# Supplementary Note: Single-Residue Changes in a Nanobody Against Bacterial Biotin Carboxyl Carrier Protein

## Sequences and binding site

The target was the biotin carboxyl carrier protein of bacterial acetyl-CoA carboxylase, possibly a single domain of it: MGQTAAGAAPPDTTGVSAPGGPAPMQQAAGTNGGFDVLAPMVGTFYAAPSPGAPPFVAVGQRVAEGDVLCILEAMKLMNEVASEVSGVIRAVLVTDGSAVEYGQPLFVIDLNSA

The binder was a nanobody of 114 residues, and the first parent sequence was: DVQLQESGGGLVQAGGSLRLSCAASGSTSRFIYMGWWRQAPGKEREFVARIIDGVDIGLADSVKGRFTISIDSAENTLALQMNRLKPEDTAVYYCFANDGDPYWGQGTQVTVSS

Folding the sequences together gives this model.
Amino acid sequence: MGQTAAGAAPPDTTGVSAPGGPAPMQQAAGTNGGFDVLAPMVGTFYAAPSPGAPPFVAVGQRVAEGDVLCILEAMKLMNEVASEVSGVIRAVLVTDGSAVEYGQPLFVIDLNSA
Amino acid sequence: DVQLQESGGGLVQAGGSLRLSCAASGSTSRFIYMGWWRQAPGKEREFVARIIDGVDIGLADSVKGRFTISIDSAENTLALQMNRLKPEDTAVYYCFANDGDPYWGQGTQVTVSS
């Protein structure tokens, strides 16, 4: 389970266990500090906690470990996806309300910004 | 109406090499995130490699040192050079690109015989 992508030094981050919903399947940082948040399950992506509410995060926003990034809805259950790292949201890779595949990238978090 | 088309798959002996290509059509959009995923029969789709903004490379641990991801800016194509192929690399390989919205290719089969 889980995938790592980090040149010759593959750190294992699958042990991060903060509660708040299913843990995202995350990759090791890329060569320029990008850390990918991958979908831990198939479901429907929601960027906000409810219709009409502001999104959990936006590009350029700092997040900390444990911060909720989105909800994945499956089988009528809403599952929060939380960050396992601190950094700045570099990209949001899914349109609100869209279906996602297992392992699909949802966000890129820039670990170099600080 | 962005379309991604993979090419370069096929049957190869263990220890051999293949080069996959992914061409995008139907848009002038700039892709900020491009990569390769693969899916073996009976398994979940798994991350292989990605490049962000043309510079930030991430590789799955299982392929580092063997696979290289690149973008050919002259041809605006994503490439995956796969060396020292193993039977475990047998899968359908999917191109993924994101310009704010996600796009998946239809996949190209790679089969590595022992």

Both chains are numbered sequentially from their first residue, so the nanobody positions do not follow an antibody numbering scheme. Structures and binding effects alike were computed with a structure prediction model and its scoring of the interface; nothing was measured.

The modelled site on the target combined strand residues (G34, F35, D36 and L38; R90, A91 and V92; V108) with loops spanning Q27 to G33, L93 to T95 and E101 to P105. It offered a nonpolar surface around L93, P105 and V108, two charged residues of opposite sign, D36 and R90, and many exposed backbone groups.

In the parent sequence, Y33 in CDR1 hydrogen-bonded to D36 and lay against L93, P105 and V108. In CDR2, R50 formed a salt bridge with D36 and a hydrogen bond to the backbone of G34. D56 bonded to the backbone of T31 through G34 and paired with R90, while the backbones of V55 and I57 bonded to T31. CDR3 supplied F96, N98 and D101, and the framework residues W37, E44 and W104 covered G103, P105, Y102 and Q104.

Each design below was compared with the parent sequence of that moment, which was replaced only when a design ranked higher.

## D53E

The first change lengthened an acidic side chain in CDR2. D53 of the binder made only a marginal contact with the target's R90.

The change was predicted to be neutral, and the parent sequence was kept. E53 had no lasting contact with the target. Since D53 had contributed little contact to begin with, there was probably little to lose.

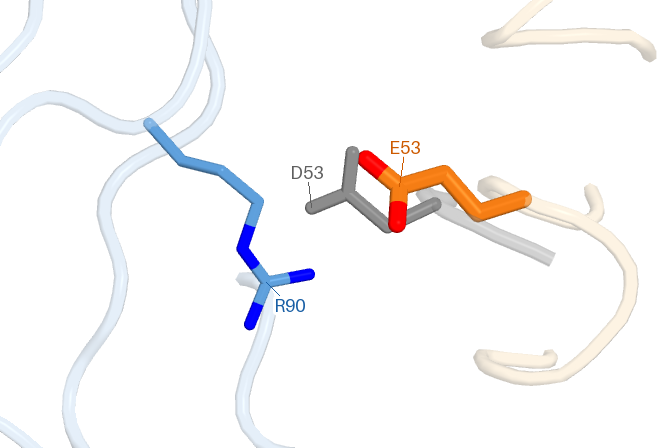
Close-up of D53E near target residue R90, with the old side chain in gray, the new one in orange and the target in blue. Each close-up shows one of several predicted models, with close polar atoms joined by dashes; some don't hold up in repeat predictions, and the text doesn't count them.

## N98L

This change replaced a polar CDR3 residue with a nonpolar one of similar size. N98 hydrogen-bonded to the backbone of the target's L93 and also rested against that residue.

The design ranked lower than its parent sequence, which was retained. L98 touched L93 and P105 but lacked the hydrogen bond, and the binder settled in a shifted pose. I57 gained contact with T31, and P102 with Q104. Leucine's side chain cannot hydrogen-bond, so the loss of that bond is a likely contributor to the predicted decline.

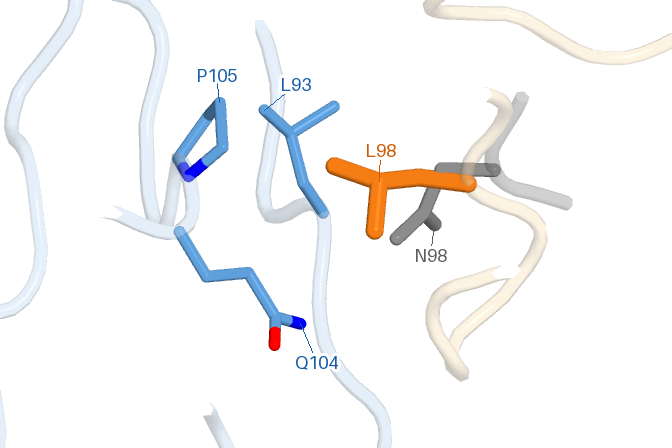
Close-up of N98L with target residues L93, Q104 and P105, the old binder laid onto the new pose.

## F96W

Here one aromatic residue in CDR3 was exchanged for a larger one. F96 lay against the target's P105.

Predicted affinity fell steeply, and the parent sequence stayed in place. The model did not settle on a reliable placement for the complex, so no contacts can be assigned to W96. The greater bulk of tryptophan may have been poorly tolerated here, although without a dependable structure this remains a guess.

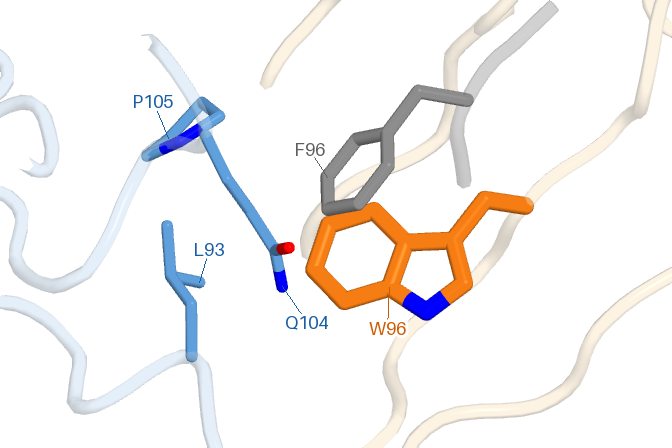
Close-up of F96W with target residues L93, Q104 and P105.

## G58A

This change added a single methyl group near the end of CDR2. G58 only grazed the target's G30.

The design was superior by the score and became the new parent sequence. A58 made slight contact with A28 as well as G30. The methyl group adds a little nonpolar surface, which may have helped, but so small a difference in contacts does not fully explain the predicted gain.

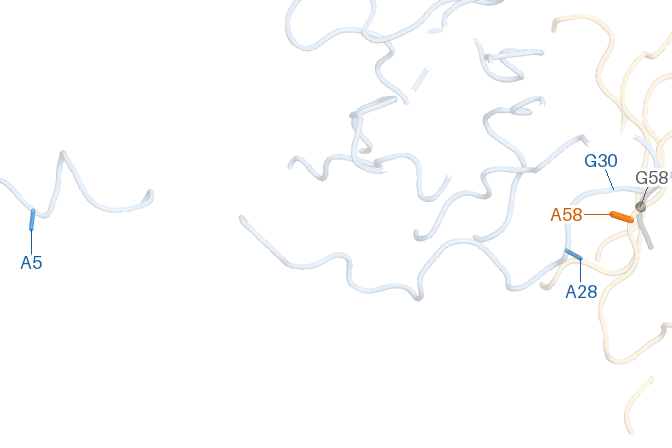
Close-up of G58A with target residues A5, A28 and G30.

## D53E, with A58 present

The earlier glutamate change was repeated in the new parent sequence. D53 was now modelled in a salt bridge with the target's R90, a stronger interaction than before.

Predicted affinity was again essentially unchanged, and the design was not carried forward. E53 kept no stable contact with the target, so the salt bridge disappeared without a visible penalty. This suggests that the D53–R90 pair added little to the predicted binding.

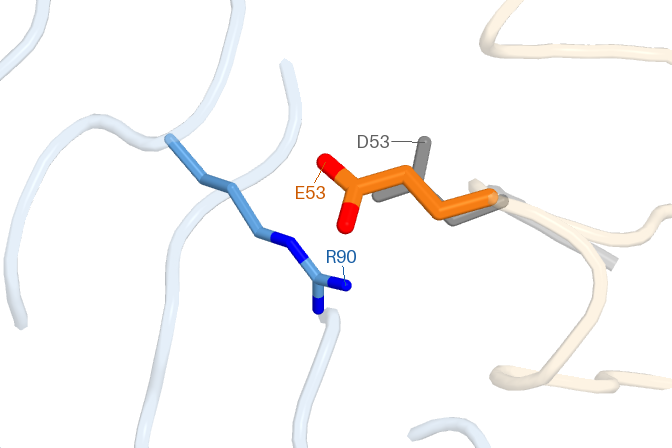
Close-up of D53E in the A58 background, with target residue R90.

## D53K

At the same position, the acidic side chain was replaced with a basic one. D53 began from the same salt bridge with R90.

This change was predicted to be deleterious, and the parent sequence was left as it was. K53 formed no persistent contact with the target. Glutamate had also lost the salt bridge, yet at no predicted cost, so the missing bridge alone is a poor explanation. Placing a positive charge near the positively charged R90 is a more likely one.

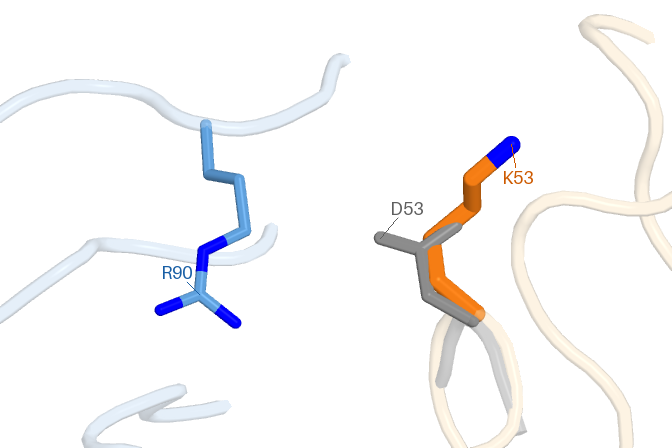
Close-up of D53K with target residue R90.

## D101S

This change shortened a CDR3 side chain and removed its charge. D101 hydrogen-bonded to the target's T95.

The design scored level with its parent sequence, which was kept. S101 had only a faint contact with T95, and the hydrogen bond was absent from the model. The bond therefore appears to have contributed little to the predicted affinity.

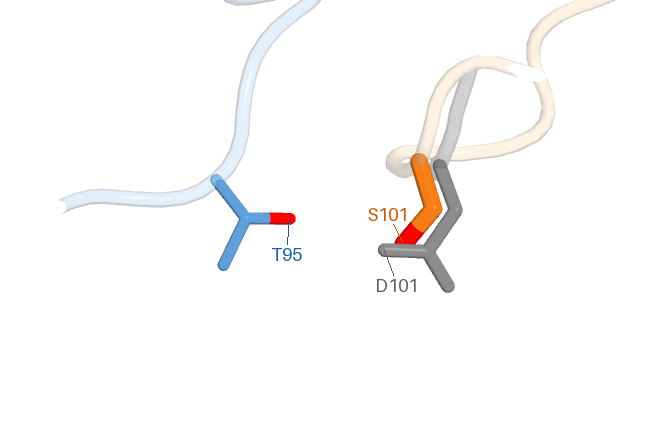
Close-up of D101S with target residue T95.

## Y33I

In CDR1, an aromatic residue with a hydroxyl group was replaced by a branched aliphatic one. Y33 hydrogen-bonded to the target's D36 and made broad contact with D36, L93, P105 and V108.

The design was far inferior by the score, and the parent sequence was retained. The predicted complex was too uncertain for contacts to be read from it. Isoleucine has neither the aromatic ring nor the hydroxyl group of tyrosine, and the loss of either or both could account for the decline.

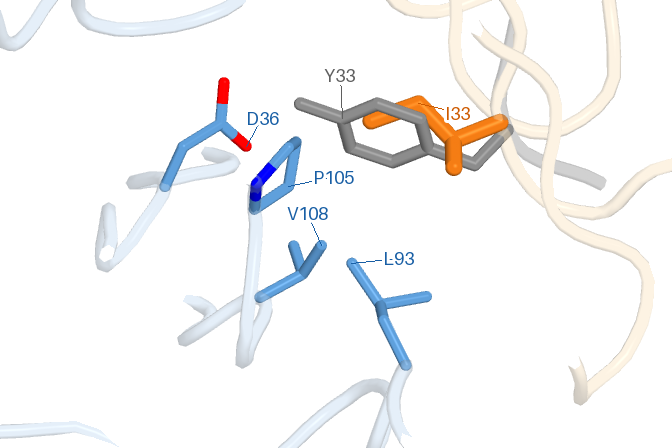
Close-up of Y33I with target residues D36, L93, P105 and V108.

## Y33L

A second aliphatic residue was placed at the same position. Y33 again started from its hydrogen bond to D36 and its contacts with D36, L93, P105 and V108.

Predicted affinity dropped sharply once more, so this design was not adopted. As with isoleucine, the model gave no trustworthy pose. Leucine branches differently but also lacks the ring and the hydroxyl group, which implies that aliphatic bulk cannot stand in for tyrosine here. The two designs do not show which missing feature mattered more.

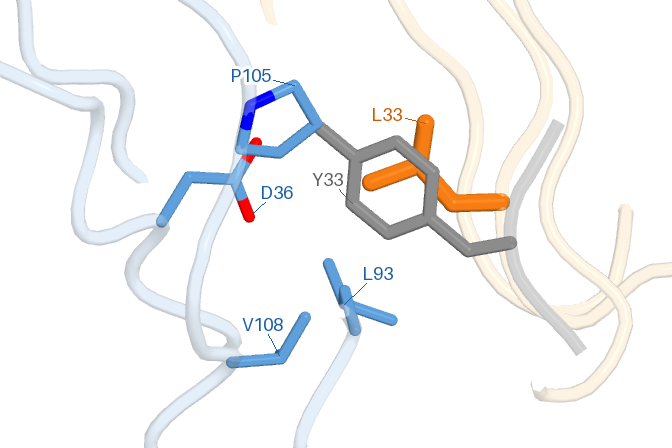
Close-up of Y33L with target residues D36, L93, P105 and V108.

## I52F

This change introduced a larger, aromatic side chain in CDR2. I52 touched the target at V108.

The change was predicted to be beneficial, and F52 entered the parent sequence. The new side chain reached R90 and A91 while keeping its contact with V108. The larger nonpolar surface of phenylalanine probably accounts for at least part of the predicted improvement.

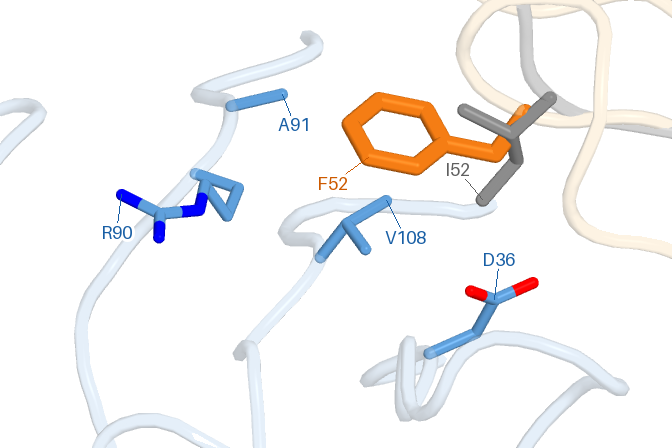
Close-up of I52F with target residues D36, R90, A91 and V108.

## N98S

Position 98 was revisited with a smaller polar residue. N98 was still hydrogen-bonded to the backbone of the target's L93 and in contact with that residue.

This design ranked higher than its parent sequence and replaced it. S98 preserved both the hydrogen bond and the contact with L93, while P102 gained a contact with V94. Serine, unlike leucine, retains a side chain able to hydrogen-bond, which fits the different outcomes of the two changes. Why serine should surpass asparagine is less clear from the contacts.

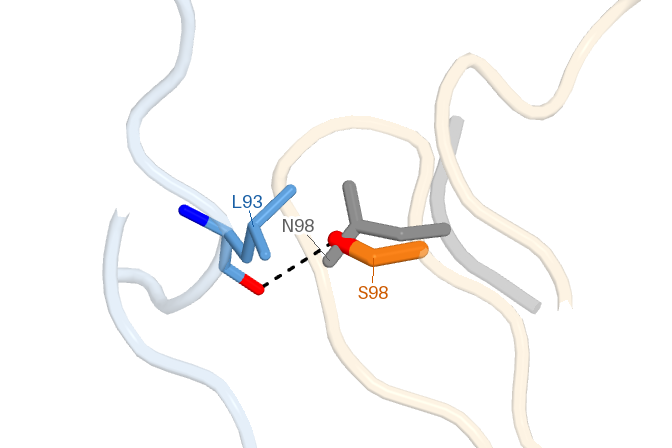
Close-up of N98S with target residue L93.

## D101T

Threonine was tested where serine had been tried before. D101 held its hydrogen bond to the target's T95.

No meaningful shift in predicted affinity followed, and the parent sequence was unchanged. T101 made only light contact with L93 and T95, without the hydrogen bond. Together with the serine result, this suggests that position 101 tolerates small, uncharged polar residues but gains nothing from them.

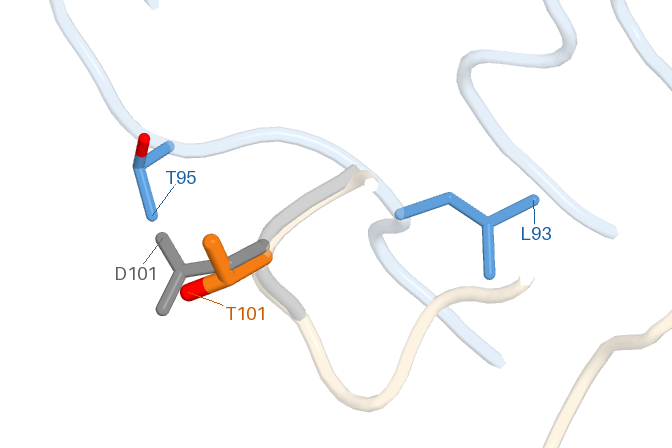
Close-up of D101T with target residues L93 and T95.

## A58N

This change put a larger, polar side chain at position 58. A58 lightly touched Q27, A28 and G30 of the target.

The design was on a par with its parent sequence by the score and was not carried forward. N58 formed a hydrogen bond to the backbone of A28 and sat more closely against G30. These added contacts brought no predicted advantage, possibly because the cost of removing a polar side chain from water offset them.

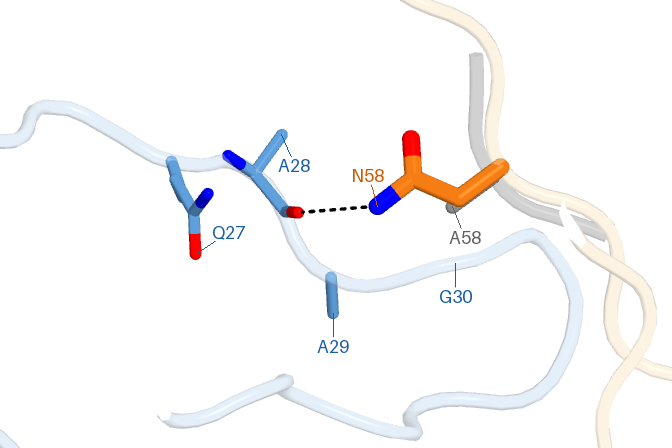
Close-up of A58N with target residues Q27, A28, A29 and G30.

## A58G

The alanine at position 58 was returned to glycine, the residue found in the first sequence. A58 had slight contacts with Q27, A28 and G30.

Predicted affinity was nearly identical, and the parent sequence kept its alanine. G58 retained only a slight contact with G30. The methyl group's earlier benefit was thus not evident once F52 and S98 were present, so its value may be small or dependent on the surrounding sequence.

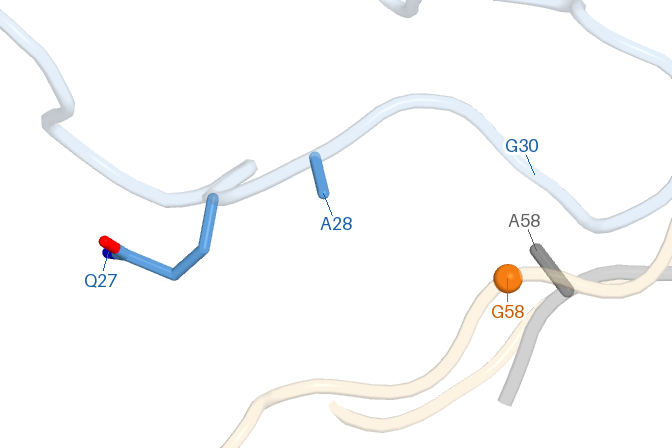
Close-up of A58G with target residues Q27, A28 and G30.

## R50K

This CDR2 change exchanged one positively charged residue for another. R50 formed a salt bridge with the target's D36 and a hydrogen bond to the backbone of G34.

The design ranked far lower, and the parent sequence was retained. K50 still paired with D36, but it bonded to the backbone of G33 instead of G34, and the pose shifted. W37 lost its hydrogen bond to G103, V55 its backbone bond to T31, and D56 its contact with G30; I32 gained contact with A91. Positive charge alone was evidently not enough, and the larger polar group of arginine may suit this site better.

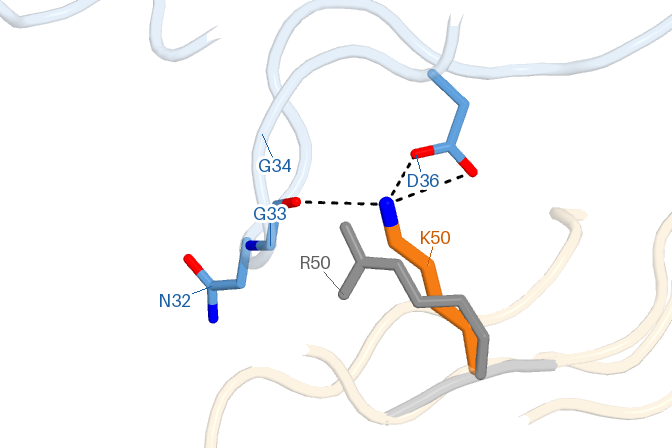
Close-up of R50K with target residues N32, G33, G34 and D36, the old binder laid onto the new pose.

## P102F

This change placed a large aromatic residue near the end of CDR3. P102 rested against the target's V94.

Predicted affinity fell, and the design was not adopted. F102 touched L93, V94, Q104 and P105, and the backbone of G100 gained a hydrogen bond to T95. However, W37 lost its interactions with G103 and P105, and E44 its contact with Y102. The bulk of phenylalanine probably displaced the framework contacts, at a cost its own new contacts did not repay.

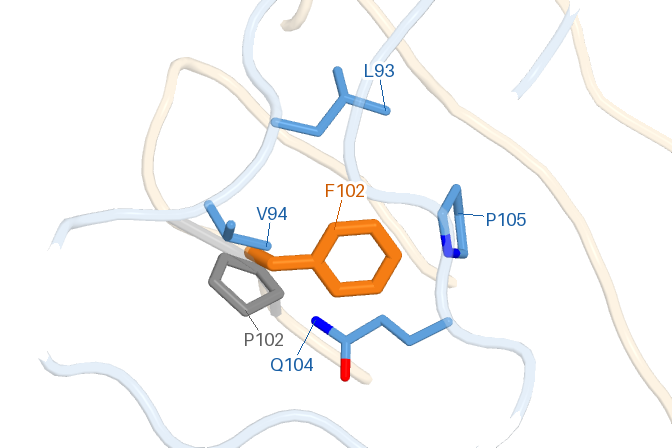
Close-up of P102F with target residues L93, V94, Q104 and P105, the old binder laid onto the new pose.

## The best design

The highest-ranked sequence combined G58A, I52F and N98S, and its predicted affinity was far above that of the first sequence: DVQLQESGGGLVQAGGSLRLSCAASGSTSRFIYMGWWRQAPGKEREFVARIFDGVDIALADSVKGRFTISIDSAENTLALQMNRLKPEDTAVYYCFASDGDPYWGQGTQVTVSS

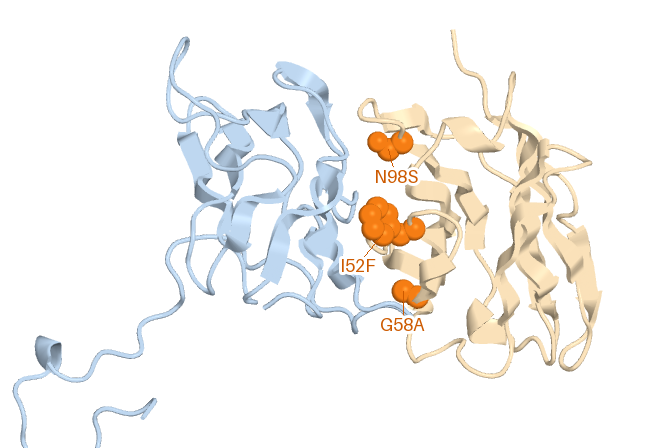
The whole complex, with the target in pale blue, the binder in pale orange and the side chains that differ from the first sequence as orange spheres.

## What this target wants from a binder

The predictions favor a tyrosine at position 33, where it meets D36 and the nonpolar surface of L93, P105 and V108; neither aliphatic replacement was tolerated. They also favor arginine at position 50, since lysine kept the charge pairing with D36 yet ranked far lower. At position 52, a large aromatic side chain is preferred over isoleucine for covering R90, A91 and V108.

Position 98 calls for a small polar side chain that can bond to the backbone of L93, with serine favored over asparagine and leucine disfavored. Phenylalanine is preferred to tryptophan at position 96, and proline to phenylalanine at position 102, so added aromatic bulk in CDR3 is best avoided at these two positions.

Other positions appear more permissive. Position 53 accepts either acidic residue, but a positive charge near R90 is unfavorable. Position 101 accepts aspartate, serine or threonine. At position 58, alanine helped at first, but glycine and asparagine later scored about the same, so that preference is weak.

The untested contacts of W37, E44, V55, D56, I57 and W104 are reasonable ones to preserve. Overall, the predictions favor polar groups matched to D36 and the exposed backbone, with aromatic surface added only where the established pose can accommodate it.